The target is a bacterial nucleotidyltransferase. The site is a mostly helical surface formed by two stretches of its chain, one near each end, and the binder is a 125-residue nanobody.

Target sequence: MADTIVLGINLAPLQSAFKKFEQFRLHILDEQDRAGAIQAFEFCFELSWKTIKRILFQKGIDVRSPRDAFREAAANELIRDPKIWFQFIEKRNLTSHTYQEATALEIEKIFPLFSAEITHLLQQLIALHE

Starting nanobody: QVQLQESGGGLVQPGGSLRLSCAASGLTSRIATMGWFRQAPGKEREFVAMINTVVGVTDYADSVKGRFTISRDNGKNTVYLQMDSLKPEDTAVYYCAADPRTDLRRNFRSPTVSWGQGTQVTVSS

Modelled complex:
């Protein structure tokens, strides 16, 4: 399958990270599965904001933080609502505390929303290629 | 305003195979997930399979795992359900579904879900 290149940026790393996250989150049976899904969430989140930053840079917009990236992405119709993505920042920051089962379960609660928002982001980025 | 057209249903003997197709048209750019549900007479509509339209990750009901395979046509909004090792218990009307969200299995009752008219699958000796 050929890579999707948008404004000179290869989407394959983000697509691969999201695919892994989807595979893991849909089949959580125990604590080990949950830890793997949380790690996949971490990687997918980091790639999403870096991909947004690179796309925005090609549009002449230089952002310096994830929060700025999400505000500009929303203004540029790449994401629906920066406040939703601010929640993802909060959950990303909790991932260093997943030795507590309650914290891991709390992070898992955001997974369906995160999946929907990454799917939308990828749809918007692919539409730019067209 | 997504329109869904199923095809491929029919009568088959136990152990046989069928391939269902579902073509989506209209505002297809908003479809995040497509899937299949089924409804036997006197029973509730139940989830069969779904696929993410961007990355192709699939999910299946336990009752069909290993026998059914959902797939999609690259670059088109058509999904397929390959049904192998069919059992009388698989007899139902099969419905294609499309949703702008990725949680089709849990939220199929939402008004955001578009449905096809259904295709009959009958497994009988």
């Amino acid at each position: 399958m050929a890579d999707t290149i948008v404004l000179g940026i290869n989407l394959a790393p983000l697509q691969s990270a999201f695919k892994k996250f989807e595979q893991f989150r849909l089949h959580i049976l125990d604590e080990q599965d949950r830890a793997g899904a949380i790690q996949a969430f971490e990687f997918c989140f980091e790639l999403s904001w870096k991909t947004i930053k690179r796309i925005l840079f090609q549009k002449g917009i230089d952002v310096r933080s994830p929060r700025d990236a999400f505000r500009e992405a929303a203004a540029n119709e790449l994401i629906r609502d920066p406040k939703i993505w601010f929640q993802f920042i909060e959950k990303r920051n909790l991932t260093s505390h997943t030795y507590q089962e309650a914290t891991a379960l709390e992070i898992e609660k955001i997974f369906p929303l995160f999946s929907a928002e990454i799917t939308h982001l990828l749809q918007q980025l692919i539409a730019l290629h067209e | 305003q997504v329109q869904l057209q199923e095809s491929g249903g029919g009568l088959v003997q136990p152990g046989g195979s069928l391939r269902l197709s579902c073509a989506a048209s209209g505002l297809t750019s908003r479809i995040a997930t497509m899937g299949w549900f089924r409804q036997a007479p006197g029973k509730e509509r139940e989830f069969v399979a779904m696929i993410n339209t961007v990355v192709g990750v699939t999910d299946y009901a336990d009752s069909v795992k290993g026998r059914f395979t959902i797939s999609r046509d690259n670059g088109k909004n058509t999904v397929y359900l390959q049904m192998d090792s069919l059992k009388p218990e698989d007899t139902a009307v099969y419905y294609c579904a499309a949703d702008p969200r990725t949680d089709l299995r849990r939220n199929f009752r939402s008004p955001t879900v578009s449905w096809g008219q259904g295709t009959q699958v009958t497994v009988s000796s």

Numbering runs sequentially along each chain, with no antibody scheme. Nothing here is measured in a lab: structures and outcomes alike are computed predictions. Each variant is compared with the parent sequence, the best design up to that point. Every swap is in the nanobody.

The first variant is I31K+T102P. In CDR1, the backbone of I31 hydrogen-bonds to target Q123. In CDR3, T102 hydrogen-bonds to target S115 and rests against S115 and T119. The result is a large predicted loss, with no reliable binding pose. Proline removes a hydroxyl and constrains the loop, while lysine adds a charge, and either could be responsible.

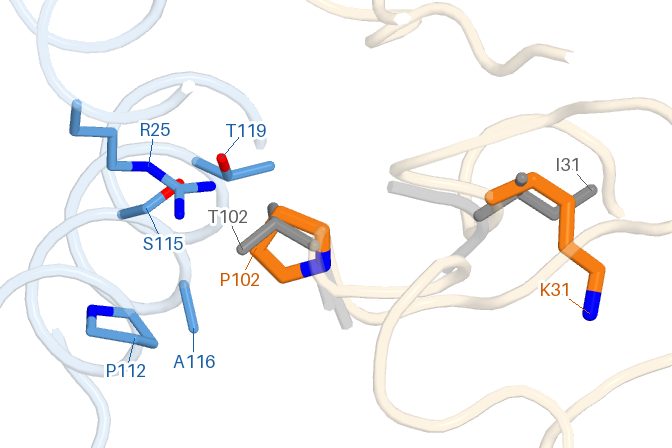
T102P and I31K near target R25, P112, S115, A116 and T119, with old side chains gray, new ones orange and target residues blue. These views use one predicted model apiece and draw its polar contacts as dashes; the text goes by what most predictions agree on, which may be fewer bonds.

V54I+V57M changes two CDR2 valines. V54 lies against target L122 and Q123, and V57 against target K19, E22 and Q23. The predicted loss is large, and the nanobody cannot be placed with confidence. Both swaps keep the hydrophobic character but add bulk, which suggests a tight fit at one or both positions.

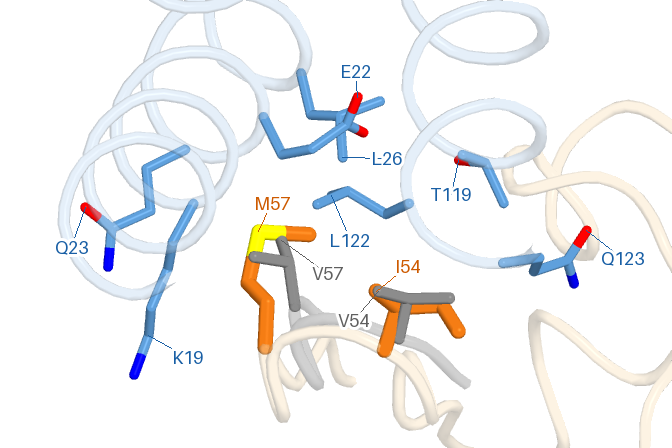
V57M and V54I with target K19, E22, Q23, L26, T119, L122 and Q123.

Next is D59N+P100T+R106K. D59 in CDR2 only grazes target L26 and H27, while P100 and R106 in CDR3 make no consistent contact. This brings a predicted gain, and all three swaps enter the parent sequence. Contacts at the swapped positions stay the same. Elsewhere, nanobody M50 now meets target L26, and nanobody R30 comes close to the like-charged target R80. The added nonpolar contact may help, but no single swap can be credited.

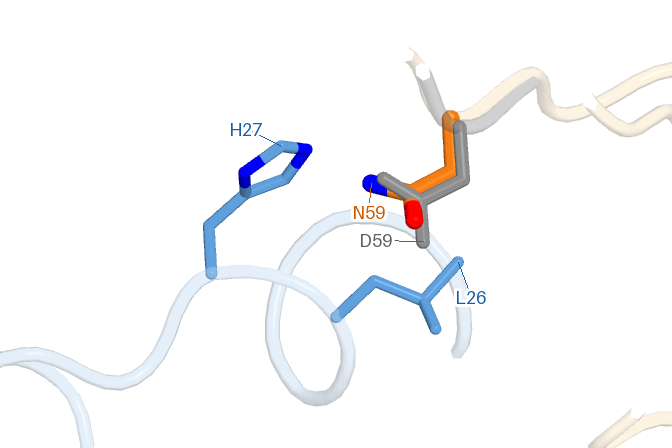
D59N beside target L26 and H27.

V54D replaces a valine that now touches target T119, L122 and Q123. A large predicted loss follows, leaving no dependable pose. Aspartate is close to valine in size, so the likely cost is burying a charge against L122.

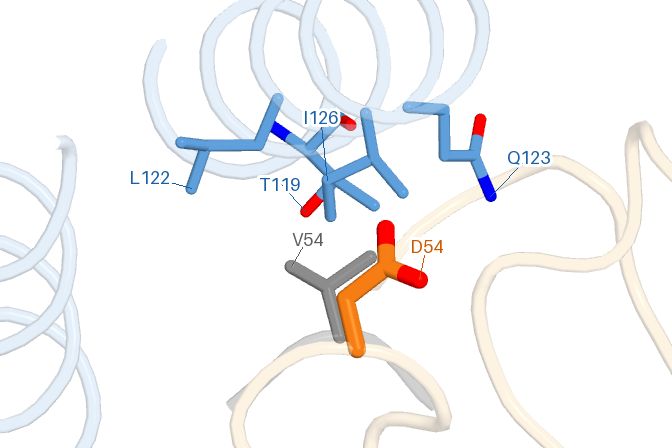
V54D overlaid on the parent's pose, with target T119, L122, Q123 and I126.

In R30S+T102S, the first swap replaces the CDR1 arginine near target R80. The second replaces a threonine that hydrogen-bonds to target R25, S115 and the A116 backbone, and leans on S115 and T119. The pair earns a predicted gain and is carried forward. S30 has no lasting target contact. S102 keeps the bonds to S115 and A116 and its own backbone bond to R25, but gives up the other R25 bond and the T119 contact. Relief of charge repulsion is a plausible reason, though neither swap is tested alone.

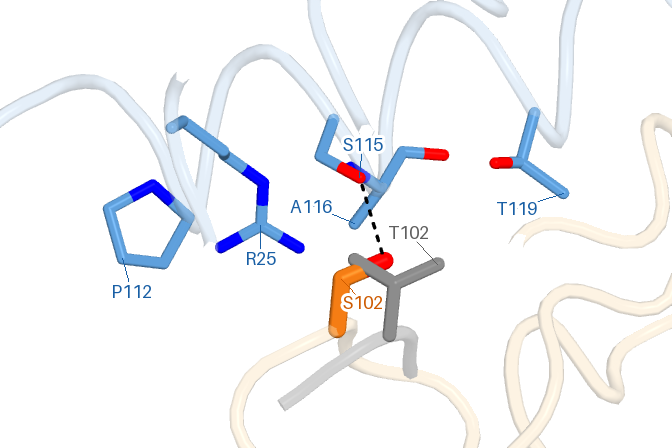
T102S among target R25, P112, S115, A116 and T119.

V54F puts an aromatic ring where valine meets target T119, L122 and Q123. The prediction is a large loss, with no well-defined complex. Phenylalanine is nonpolar like valine, so the trouble is probably too little room against the helix.

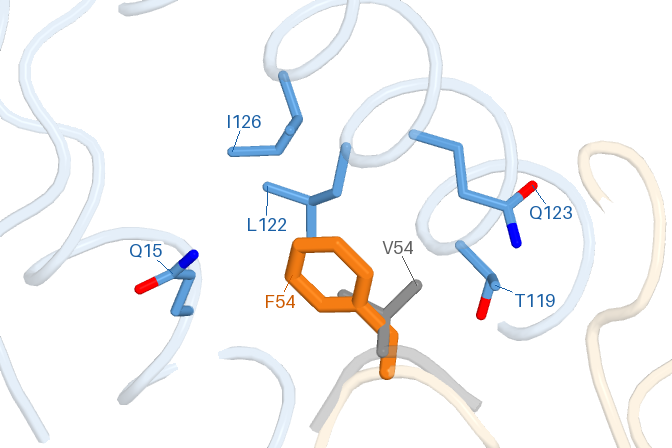
V54F with target Q15, T119, L122, Q123 and I126.

V57A+S102L shortens the valine lying along target K19, E22 and Q23, and replaces the serine bonded to target R25, S115 and A116. Together they give a large predicted loss and an uncertain pose. Alanine offers less surface and leucine has no hydroxyl, but this variant cannot separate the two effects.

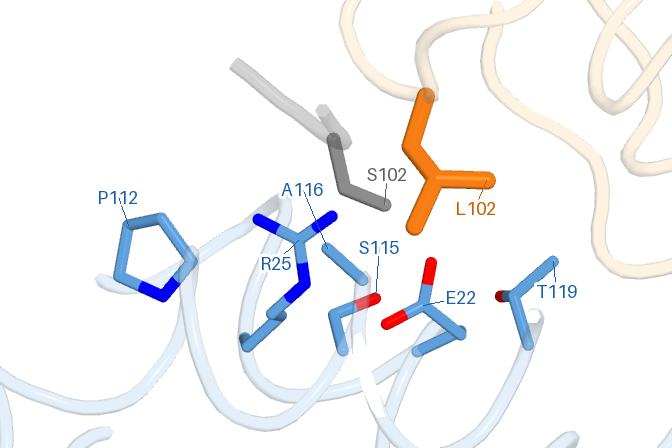
S102L near target E22, R25, P112, S115, A116 and T119.

S102R exchanges the same serine, with its bonds to target R25, S115 and A116, for a long cationic side chain. The outcome is a predicted loss. R102 touches target P112 and keeps none of those bonds. Nanobody A32, N52 and N59 pick up contacts with target A116, F18 and L26 respectively, while V55 loses target Q15 and D103 loses P112. The interface seems to shift around the arginine without making up for the missing bonds.

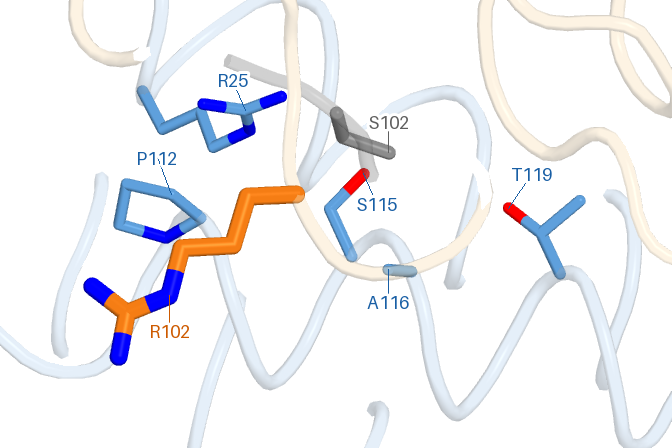
S102R with target R25, P112, S115, A116 and T119.

V55T alters the CDR2 valine nestled against target Q15, F18 and K19. It comes out as a large predicted loss, without a trustworthy pose. Threonine has nearly the same shape, with a hydroxyl in place of one methyl, so the patch around F18 appears to need a nonpolar partner.

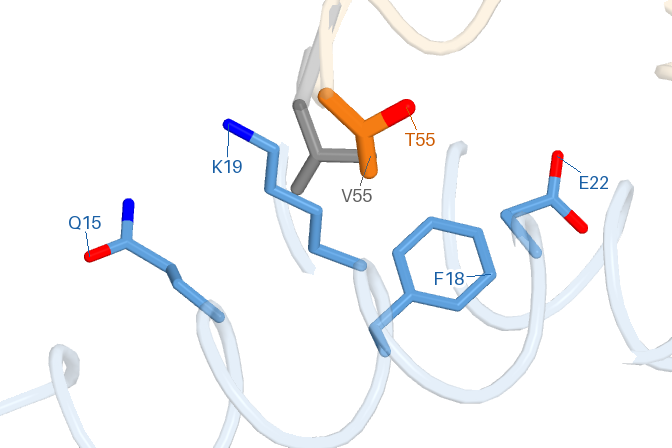
V55T beside target Q15, F18, K19 and E22.

S102L is now made on its own, again replacing the serine that bonds to target R25, S115 and A116. The predicted loss is large, and no convincing pose emerges. This swap is therefore enough to account for the V57A+S102L result, and the effect of V57A remains unknown. Since the longer arginine costs less, size cannot be the whole explanation. A branched, nonpolar group probably sits badly among these hydrogen-bonding partners.

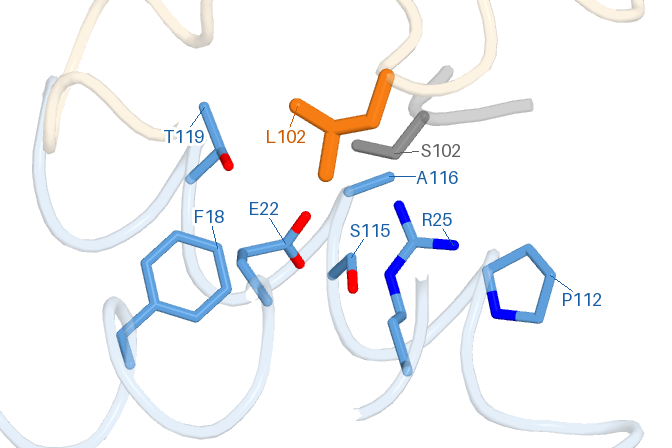
S102L with target F18, E22, R25, P112, S115, A116 and T119.

F108P changes a CDR3 residue that has no regular contact with the target. A predicted gain results, and the swap joins the parent sequence. P108 also stays clear of the target, and the one added contact is between nanobody A32 and target A116. Proline may favor a useful loop shape, but the contacts do not establish a cause.

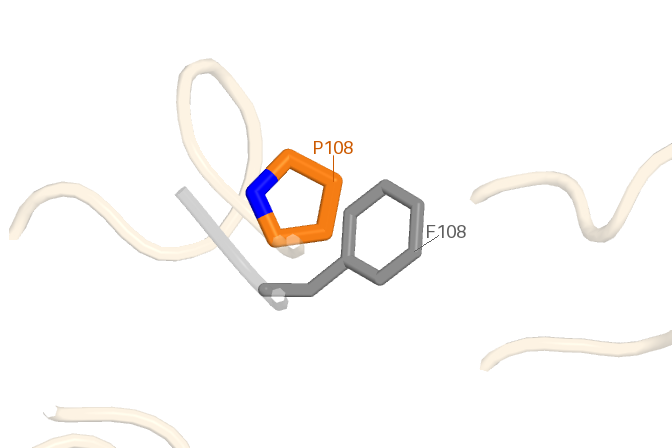
F108P, with no target residue near enough to be drawn.

M50F+S102Y+D103L spans two loops. M50 in CDR2 touches target L26, S102 hydrogen-bonds to target R25 and S115, and D103 in CDR3 rests on target P112. The combination shows a large predicted loss. F50 still meets L26, while L103 has no stable contact. Y102 trades the serine's bonds for one to target E22 and lies against E22, S115 and A116. Nanobody A32 loses target A116 and T119, T53 loses its hydrogen bond to target Q123, and R101 approaches the like-charged target R80. The added bulk may displace the loops, though the blame cannot be assigned to one swap.

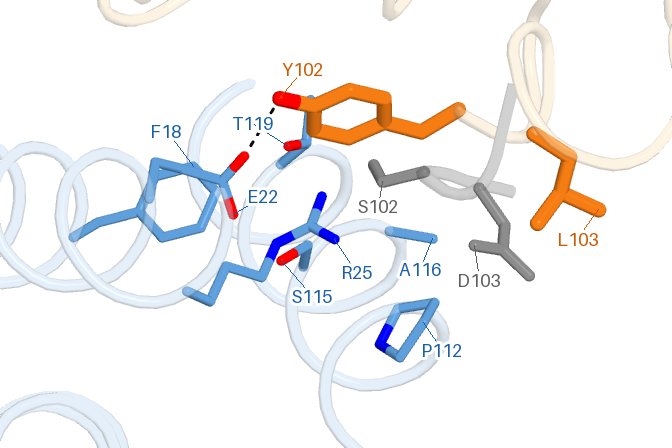
S102Y and D103L with target F18, E22, R25, P112, S115, A116 and T119.

V54R places a long, positive side chain at the valine touching target T119, L122 and Q123. Here the computed outcome is a large loss. The nanobody adopts a different pose, in which R54 contacts target Q39 and bonds to it through its backbone. Arginine presumably cannot fit the original site, consistent with the aspartate and phenylalanine results, which point to a need for something both compact and nonpolar.

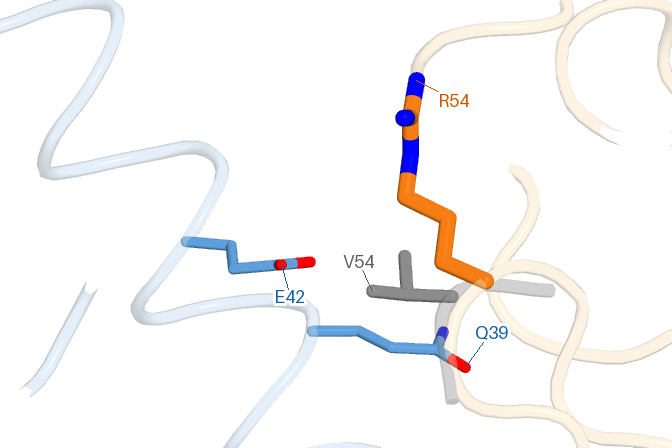
V54R near target Q39 and E42, with the parent overlaid on the variant's pose.

R101V replaces a CDR3 arginine that lies against target L113. The prediction is essentially unchanged, and the parent sequence keeps R101. V101 touches target P112 instead, and nanobody S102 gains a backbone-to-backbone hydrogen bond with P112. The contacts seem to be an even trade, suggesting that the charge at 101 is dispensable.

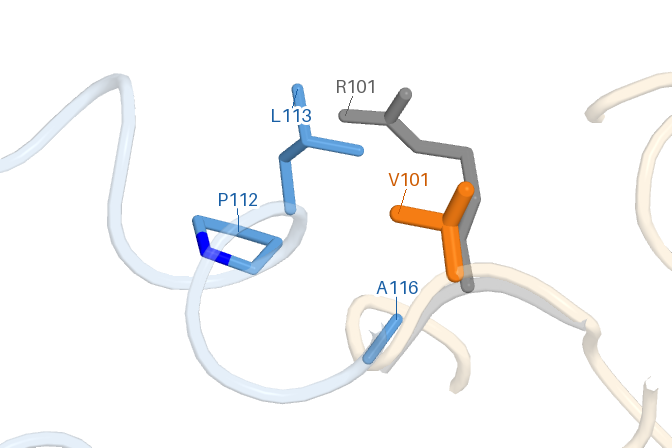
R101V with target P112, L113 and A116.

In S29Y+N52H, the CDR1 serine only brushes target H120 and Q123, while the CDR2 asparagine hydrogen-bonds to target E22 and T119. This pair registers a large predicted loss. Y29 makes only a glancing contact with Q123. H52 keeps the T119 bond and touches T119 and F18, but lacks the E22 bond. Nanobody A32, T53 and V54 lose their links to target A116, Q123 and T119 respectively. The histidine ring may crowd its neighbors, although a contribution from Y29 cannot be excluded.

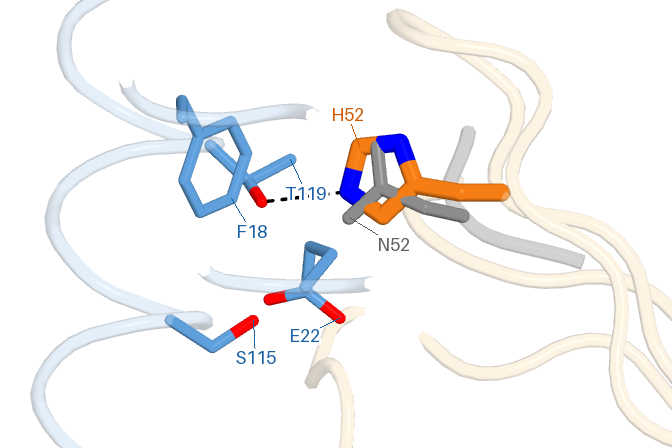
N52H among target F18, E22, S115 and T119.

A32M lengthens the CDR1 alanine that sits against target A116 and T119. The swap produces a large predicted loss. M32 keeps both contacts and reaches target H120 and Q123, but nanobody T53 loses its hydrogen bond to Q123. Methionine likely intrudes on that pairing, so touching more of the target does not ensure a better fit.

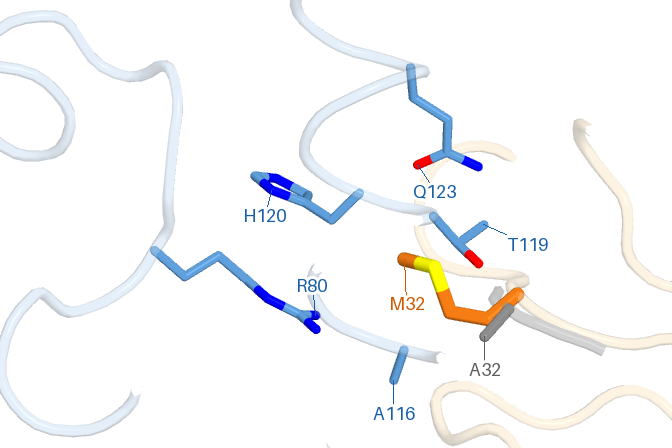
A32M with target R80, A116, T119, H120 and Q123.

The best design overall is the one reached with F108P, carrying R30S+D59N+P100T+T102S+R106K+F108P. It shows a large predicted gain over the start and has a confidently modelled interface.

Final nanobody: QVQLQESGGGLVQPGGSLRLSCAASGLTSSIATMGWFRQAPGKEREFVAMINTVVGVTNYADSVKGRFTISRDNGKNTVYLQMDSLKPEDTAVYYCAADTRSDLRKNPRSPTVSWGQGTQVTVSS

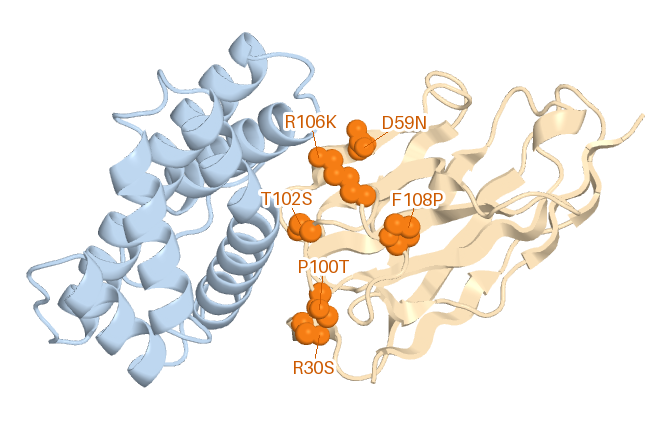
The whole final complex, with the target pale blue, the nanobody pale orange and side chains that differ from the start as orange spheres.

Against this target, the predictions favor compact side chains that sit close to the helices. CDR2 supplies the nonpolar core: V54 against target T119, L122 and Q123, V55 against Q15, F18 and K19, V57 against K19, E22 and Q23, and M50 against L26. Valine is best kept at 54 and 55, while 50 and 57 are changed only alongside other swaps and are less well defined. Around this core, nanobody N52 bridges target E22 and T119, and both T53 and the I31 backbone bond to target Q123. Position 32 favors a small alanine against target A116 and T119. Position 102 favors a small hydroxyl side chain, serine or threonine, that can bond to target S115 while its backbone holds R25.

The predictions disfavor charge or an aromatic ring at 54, a hydroxyl at 55, methionine at 32, and leucine or arginine at 102. Positive charge near target R80 may also be worth avoiding. Position 101 accepts arginine or valine, and residues outside the interface deserve attention too, since every predicted gain includes a swap at a position that makes little or no direct contact.